Researcher: The site on this DUF4926 domain-containing protein from Cyanobacteriota is mostly beta strand, with hydrophobic side chains lying beside acidic ones. A binder has to cover the greasy surface while satisfying nearby charges and backbone groups. Ours is a nanobody, numbered sequentially along the chain rather than by an antibody scheme.

The target sequence is: MSKKIKIGEQVTLVENLPDLGLFRGQVGTVVQEYEPGVYDVEFRFLSGRDQLIVTTLRSGMLMPLHPVKR

The starting nanobody is: QVQLVESGGGLVQAGGSLRLACIASGRTVSDYTIAWFRQAPGKEREFVAAILRKSDYTYYGESVKGRFTISRDNAKNTVYLQMNRLKPEDTAVYFCAADPDPFIIIDDQNGWTFWGQGTQVTVSS

Predicted structure:
Amino acid sequence: MSKKIKIGEQVTLVENLPDLGLFRGQVGTVVQEYEPGVYDVEFRFLSGRDQLIVTTLRSGMLMPLHPVKR
Amino acid sequence: QVQLVESGGGLVQAGGSLRLACIASGRTVSDYTIAWFRQAPGKEREFVAAILRKSDYTYYGESVKGRFTISRDNAKNTVYLQMNRLKPEDTAVYFCAADPDPFIIIDDQNGWTFWGQGTQVTVSS
């Protein structure tokens, strides 16, 4: 199944990026497509670093988060 | 190496408006994420607004959201901060900052590489 990544969508990291303080399963929001297949993704740290972080990630590093039932 | 110069500061009455400019030289401004920070006397530097490199995507601090607008004019190599409905608590030295890295901690002043010298904004009651 092909991945579909949309602006404004929540995504998770598929592997650790420890040099950036980001970890697999961490949830971010796609803010723009910087170039084809490459996205700027916003993360908010809730522990250790209460910071707003933006970084550029290839689509292969991201998994769309499934909708949560209400 | 990018050089940043702020302008447009001054004295304004509460409720008024000012437009700050962050004029970049040496490098193309759109290759950098640009932010405004401000520092009031006796306080730490506080994040105000940012615009992402090569895009129109923007961020705002909660205290200025809805009142301030950041924008970029690539032809003038300049980033602007339009400040509306100014309050006395907006009084501060305003600094622009730039960072070329693909990883940025937006609201942490320590994550920004290049800084201007600042421009004073004073809002009187």
């Amino acid at each position: 199944m092909s991945k579909k990544i949309k602006i404004g969508e929540q995504v998770t990291l598929v592997e650790n990026l420890p040099d950036l303080g980001l970890f697999r399963g961490q949830v971010g929001t796609v803010v723009q497509e910087y170039e084809p297949g490459v996205y700027d993704v916003e993360f908010r740290f809730l522990s250790g670093r209460d910071q707003l972080i933006v970084t550029t990630l290839r689509s292969g590093m991201l998994m769309p988060l499934h909708p949560v039932k209400r | 190496q990018v050089q940043l110069v702020e302008s447009g500061g001054g004295l304004v009455q509460a409720g008024g408006s000012l437009r700050l400019a962050c004029i970049a030289s040496g490098r193309t401004v759109s290759d950098y994420t640009i932010a405004w920070f401000r520092q009031a006397p006796g306080k730490e530097r506080e994040f105000v607004a940012a615009i992402l490199r090569k895009s129109d995507y923007t961020y705002y601090g909660e205290s200025v959201k809805g009142r301030f607008t950041i924008s970029r004019d690539n032809a003038k190599n300049t980033v602007y901060l339009q400040m509306n409905r100014l309050k006395p608590e907006d009084t501060a030295v305003y600094f622009c900052a730039a960072d070329p890295d693909p990883f940025i901690i937006i609201d942490d002043q320590n994550g920004w590489t290049f800084w201007g010298q600042g421009t004073q904004v004073t809002v009187s009651s």

Modeller: Every structure here, like every gain, loss or tie, is a computational estimate rather than a measurement. In the starting model, the binder's CDR3 pairs its backbone with the target strand from L52 to T56, while CDR2 meets target V31, Q32, Y34, D40 and E42. All mutations are in the binder, each made on the parent sequence, meaning the best design so far.

Researcher: Is the mutant with D107F and D108I predicted to be the better binder?

Modeller: No, it is predicted to be comparable, so the parent sequence stays. In CDR3, D107 hydrogen-bonds to the backbone of target L52, whereas F107 rests against that residue. D108 only grazes target Q51, and I108 sits more fully against it. The added contact may just offset the lost bond.

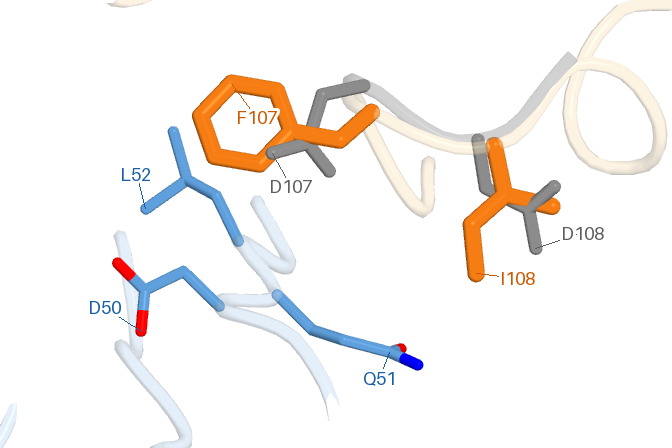
D107F and D108I are shown near target D50, Q51 and L52, with old side chains gray, new ones orange and target residues blue. The close-ups each come from a single predicted structure, whose polar contacts are dashed; some don't hold up in repeat predictions, and the text doesn't count them.

Researcher: What do F103L and D107Q do to predicted affinity?

Modeller: They reduce it. In the parent sequence, F103 covers target L20, I53 and T55, and D107 bonds to the target backbone. The mutant cannot be placed reliably, so its contacts are unknown. Leucine may cover that patch less well, but either mutation could be responsible.

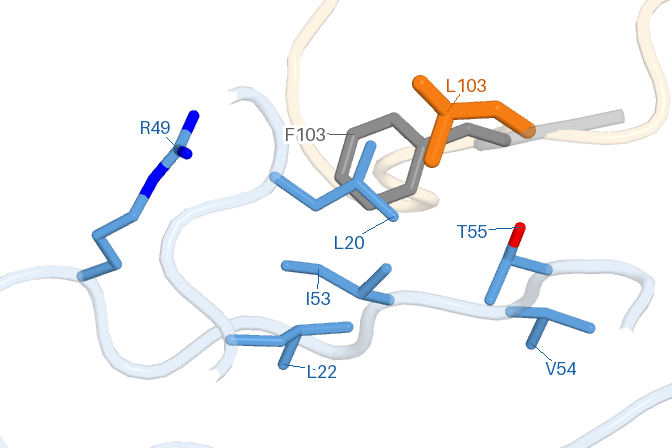
F103L is shown with target L20, I53 and T55.

Researcher: Would Y57K be expected to bind more weakly than the parent sequence, or more strongly?

Modeller: Probably neither; they are predicted to be roughly equal, and it is not kept. Both residues at this CDR2 position lie against target V31, so lysine's hydrocarbon stem seems able to stand in for the ring.

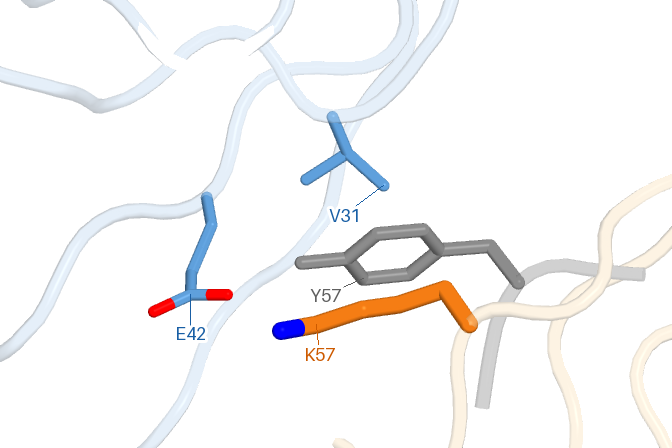
Y57K is shown with target V31 and E42.

Researcher: Do S55L and I105P make a better predicted binder?

Modeller: No, a worse one, with no dependable binding geometry. Binder S55 normally hydrogen-bonds to target Q32, and I105 touches target Q51 and I53. Leucine has no hydroxyl, and proline could distort the paired CDR3 strand, but their effects cannot be separated here.

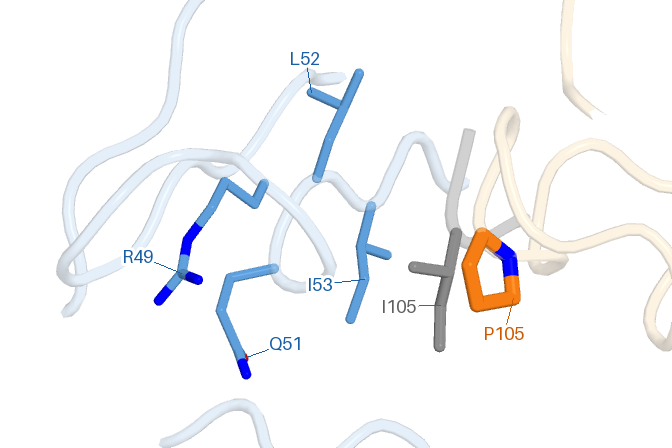
I105P is shown with target Q51, L52 and I53.

Researcher: What does N110D do to modelled affinity?

Modeller: It leaves it about the same, and the parent sequence stays. Neither residue at this CDR3 position makes lasting contact with the target, which probably explains why the added charge matters so little.

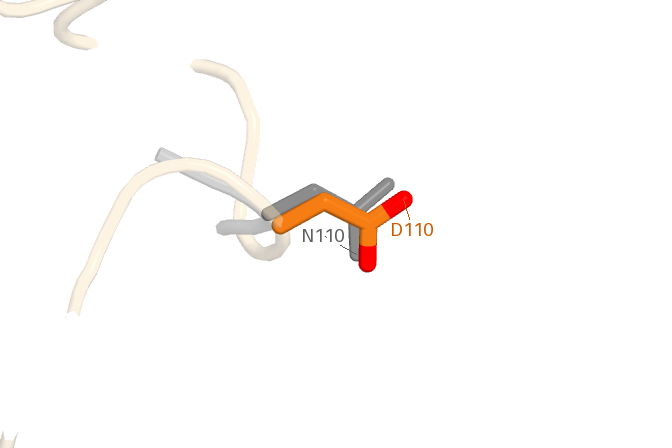
N110D is shown, with no target residue close enough to draw.

Researcher: With K54Q and I106W, is binding predicted to be weaker or stronger?

Modeller: Far weaker, most likely. K54 in CDR2 leans on target Y34. I106 in CDR3 pairs its backbone with target L52 and fits against that leucine and target V54. The mutant has no trustworthy placement. Tryptophan may be too bulky there, though losing the lysine could also contribute.

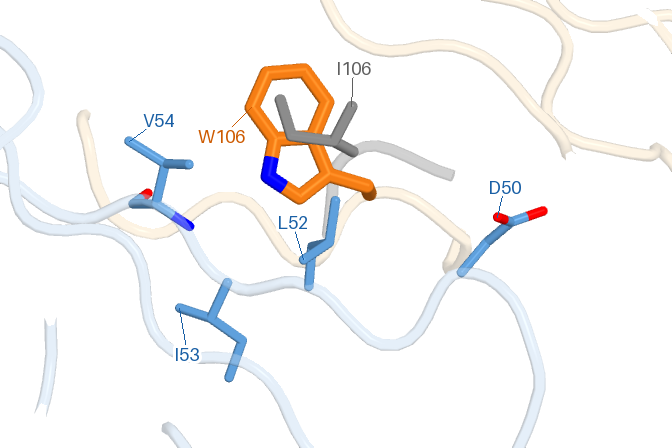
I106W is shown with target L52, I53 and V54.

Researcher: Is the mutant with R53H and Y59I predicted to bind better?

Modeller: No, it is predicted to be far worse, and its position on the target is unresolved. Both replaced CDR2 residues combine polar and nonpolar contacts. R53 lies against target Y34, forms a salt bridge with D40 and hydrogen-bonds to T56. Binder Y59 hydrogen-bonds to target E42 and covers target L52 and V54. The pair plausibly deprives both acids of their partners.

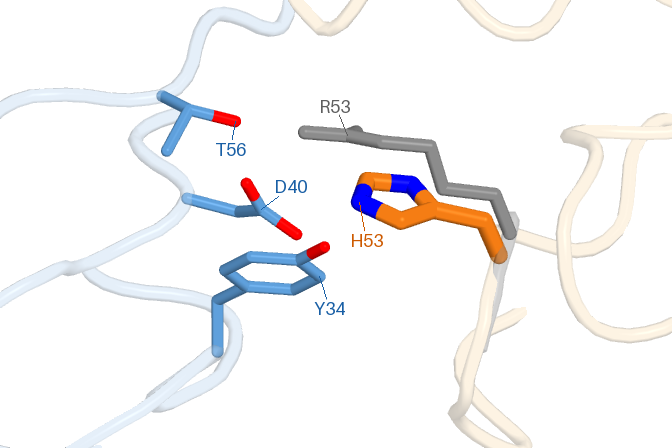
R53H is shown with target Y34, D40 and T56.

Researcher: What does R53H alone do to predicted affinity?

Modeller: It reduces it, though less than the pair does, which suggests that Y59I adds harm of its own. Again no reliable complex emerges. Histidine is shorter than arginine and mostly uncharged, so it probably cannot reproduce the links to target D40 and T56.

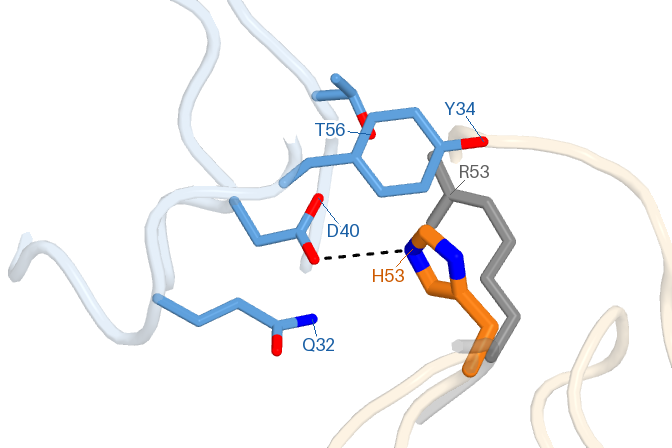
R53H is shown with target Q32, Y34, D40 and T56.

Researcher: Would K54T be expected to weaken binding or strengthen it?

Modeller: Weaken it, by the prediction. The long chain of binder K54 reaches target Y34, and short, branched threonine may miss that ring or alter the loop's shape. The mutant's placement is too uncertain to tell.

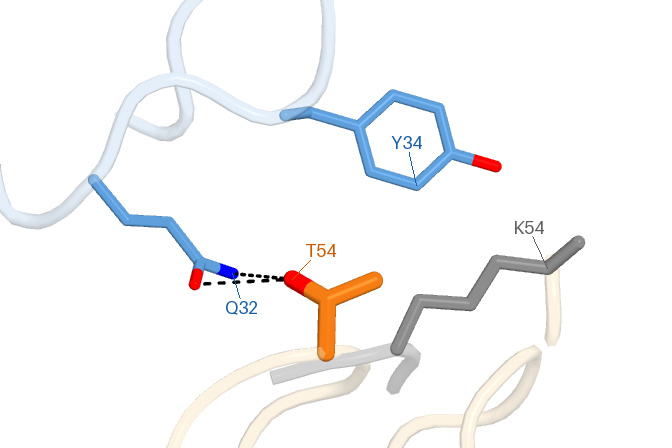
K54T is shown with target Q32 and Y34.

Researcher: Is R53W predicted to improve on the parent sequence?

Modeller: No, it comes out far worse, without a settled binding mode. Tryptophan might lie against target Y34, but it offers no positive charge for D40. Taken with histidine, this suggests that a ring cannot replace arginine's charge and flexible reach.

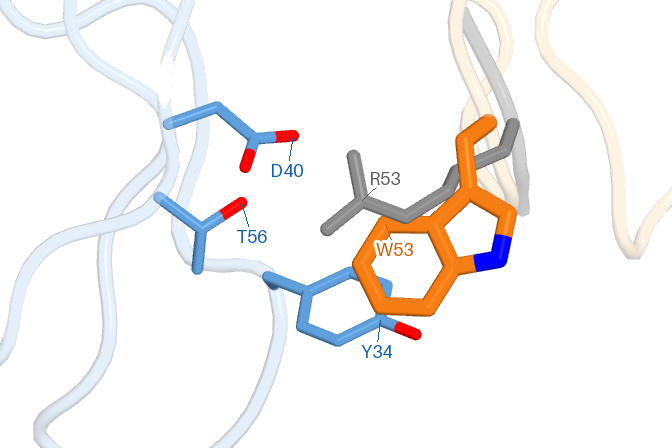
R53W, laid onto the parent sequence's pose, is shown with target Y34, D40 and T56.

Researcher: How does Y59G affect computed affinity?

Modeller: It reduces it greatly, and the mutant cannot be positioned with confidence. Glycine has no side chain to bond to target E42 or cover target L52 and V54. Like the isoleucine result, this points to a need for a large ring bearing a hydrogen-bond donor.

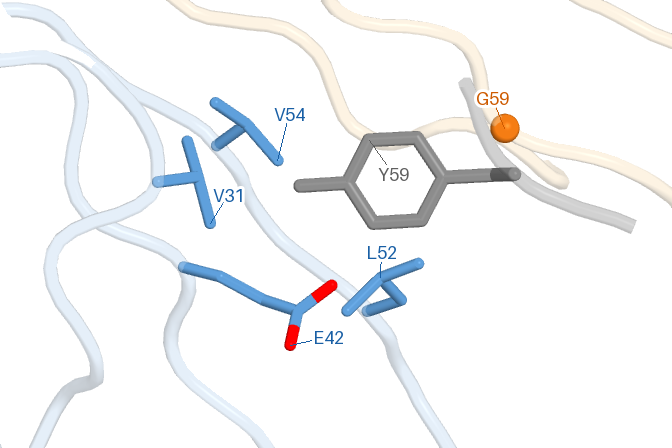
Y59G is shown with target E42, L52 and V54.

Researcher: Would I104V with D107N give weaker or stronger predicted binding?

Modeller: Stronger, most likely, and this mutant becomes the parent sequence. V104 keeps isoleucine's backbone pairing with target V54. N107 keeps the bond to the backbone of target L52, adds one to that of D50, and nestles against target Q51 and L52. Unlike aspartate, its side chain can donate hydrogen bonds as well as accept them, which may suit exposed backbone, although neither mutation is isolated. Elsewhere, binder R53 loses its salt bridge to target D40.

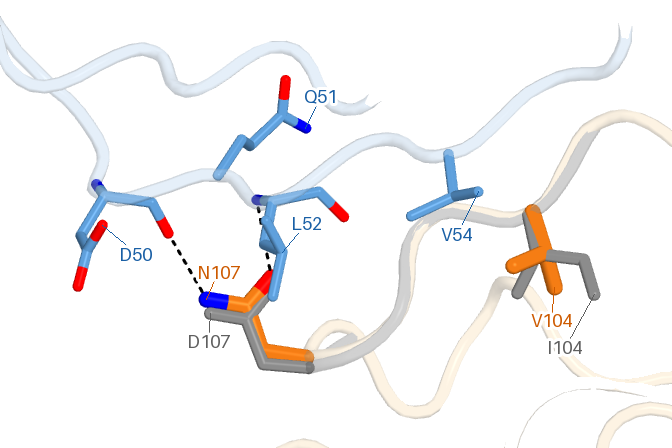
I104V and D107N are shown with target D50, Q51, L52 and V54.

Researcher: Is the mutant with Y57K and Y59W predicted to be the better binder?

Modeller: Yes, it is predicted better, and both mutations carry forward. K57 retains the contact with target V31 and adds a salt bridge to E42. W59, like tyrosine, hydrogen-bonds to target E42 and covers target L52 and V54. The binder's own L52 gains contact with target Q32 and D40, and its R53 regains the salt bridge. Y57K alone is neutral in the starting design, so the gain may come from tryptophan or from the combination.

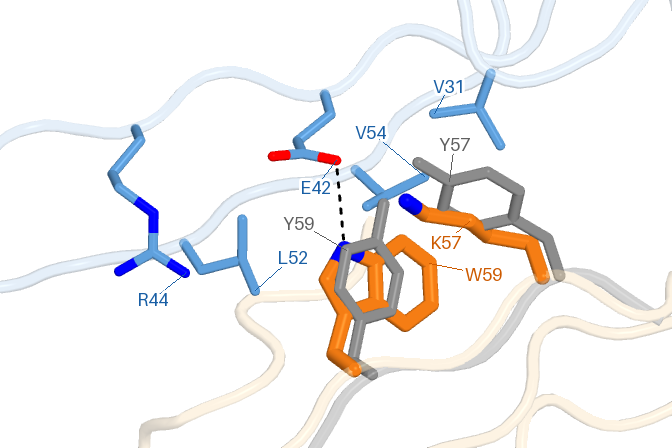
Y57K and Y59W are shown with target V31, E42, L52 and V54.

Researcher: What do S55D and N107S do to expected affinity?

Modeller: They reduce it sharply, leaving no credible model of the complex. Binder S55 bonds to target Q32, and aspartate there brings negative charge toward an already acidic face. Serine may be too short to bridge the backbones of target D50 and L52 as N107 does. Either or both could explain the loss.

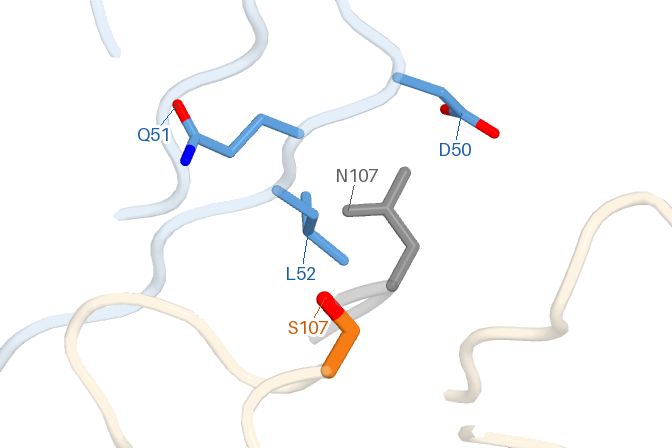
N107S is shown with target D50, Q51 and L52.

Researcher: Is D108W expected to bind more weakly or more strongly?

Modeller: Probably neither; the prediction is about level, so D108 stays. In the current parent sequence it forms a salt bridge with target R49. Tryptophan instead lies along target R49 and Q51 and hydrogen-bonds to the backbone of D50, apparently an even trade.

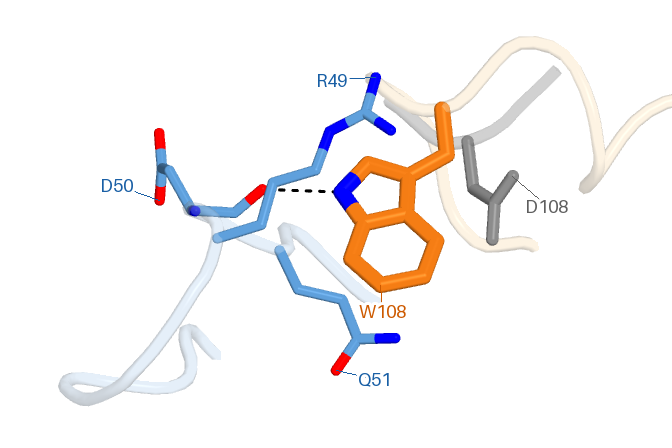
D108W is shown with target R49, D50 and Q51.

Researcher: Does P100N give a better predicted binder?

Modeller: Yes, and it joins the parent sequence. Neither residue at this CDR3 position touches the target consistently, so contacts do not explain the gain. Removing proline's constraint might let the loop settle more comfortably.

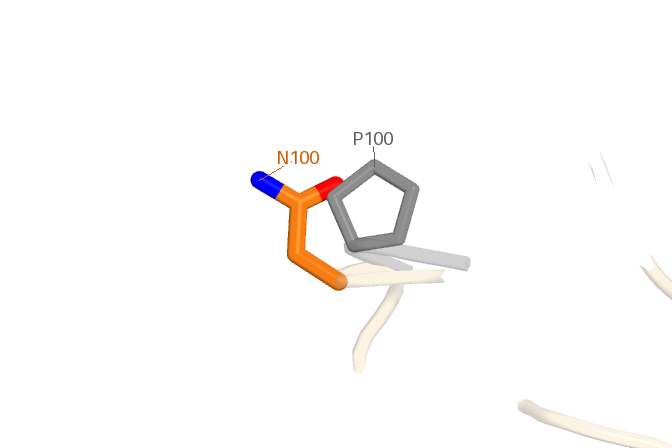
P100N is shown, with no target residue close enough to draw.

Researcher: What happens to predicted affinity with P102S and F103L?

Modeller: It falls. S102 keeps proline's backbone pairing with target T56 and adds a backbone hydrogen bond to T55. L103 touches target L20, I53 and T55, as phenylalanine does. With no partner lost at either position, the contacts give no clear reason.

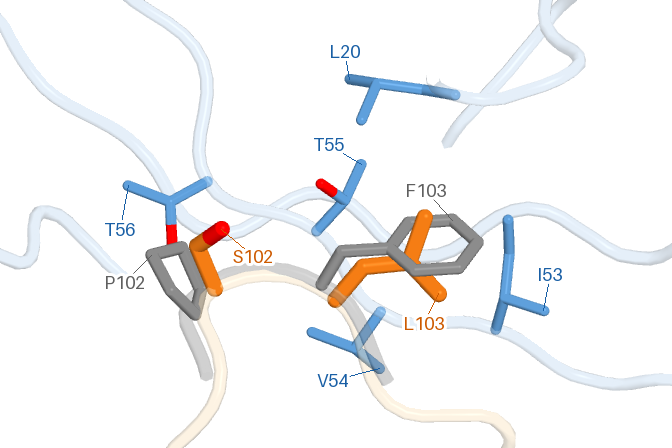
P102S and F103L are shown with target L20, I53, T55 and T56.

Researcher: Would F103L alone be modelled as weaker or stronger than the parent sequence?

Modeller: Weaker, most likely, so F103 stays. Leucine again reaches target L20, I53 and T55, but the broad, flat ring presumably fits them better. This mutation could account for the losses in both pairs containing it, though that does not show that D107Q or P102S is harmless.

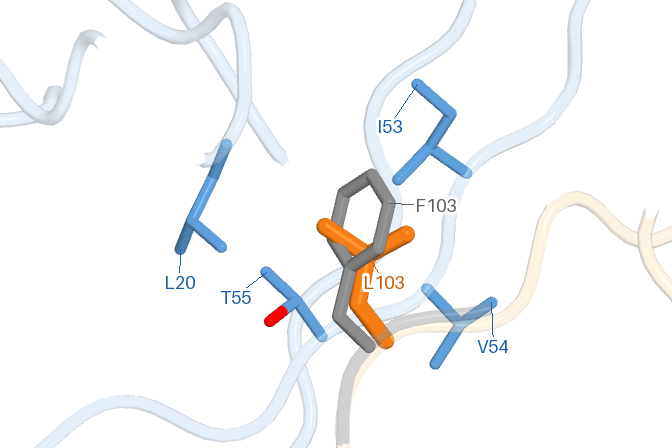
F103L is shown with target L20, I53, V54 and T55.

Researcher: Which design comes out best overall?

Modeller: The one carrying Y57K, Y59W, P100N, I104V and D107N. It is predicted to bind far better than the start, with moderate confidence in its modelled interface.

Its sequence is: QVQLVESGGGLVQAGGSLRLACIASGRTVSDYTIAWFRQAPGKEREFVAAILRKSDKTWYGESVKGRFTISRDNAKNTVYLQMNRLKPEDTAVYFCAADNDPFVIINDQNGWTFWGQGTQVTVSS

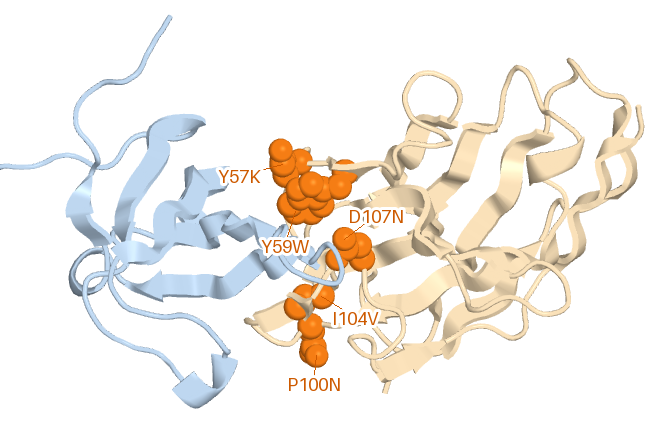
The whole final complex is shown with the target pale blue, the binder pale orange and the side chains that differ from the start as orange spheres.

Researcher: What does this target want from a binder?

Modeller: The predictions favor a CDR3 whose backbone at 102, 104 and 106 pairs with target T56, V54 and L52. Along it, they favor phenylalanine at 103 over the hydrophobic patch and, together with valine at 104, an asparagine at 107 that bonds to the target backbone. The isoleucines at 105 and 106 supply nonpolar contact. Asparagine is preferred to proline at 100, while 108 and 110 tolerate the changes tried.

In CDR2, they favor partners for the target's acids: arginine at 53 for D40, and an aromatic hydrogen-bond donor at 59 for E42, best seen as tryptophan alongside lysine at 57. They also support keeping lysine at 54, and serine at 55 for target Q32.

They argue against histidine or tryptophan at 53, threonine at 54, losing the ring at 59 and leucine at 103. Leucine or aspartate at 55, proline at 105, tryptophan at 106 and serine at 107 are also suspect, though that evidence comes only from paired mutations.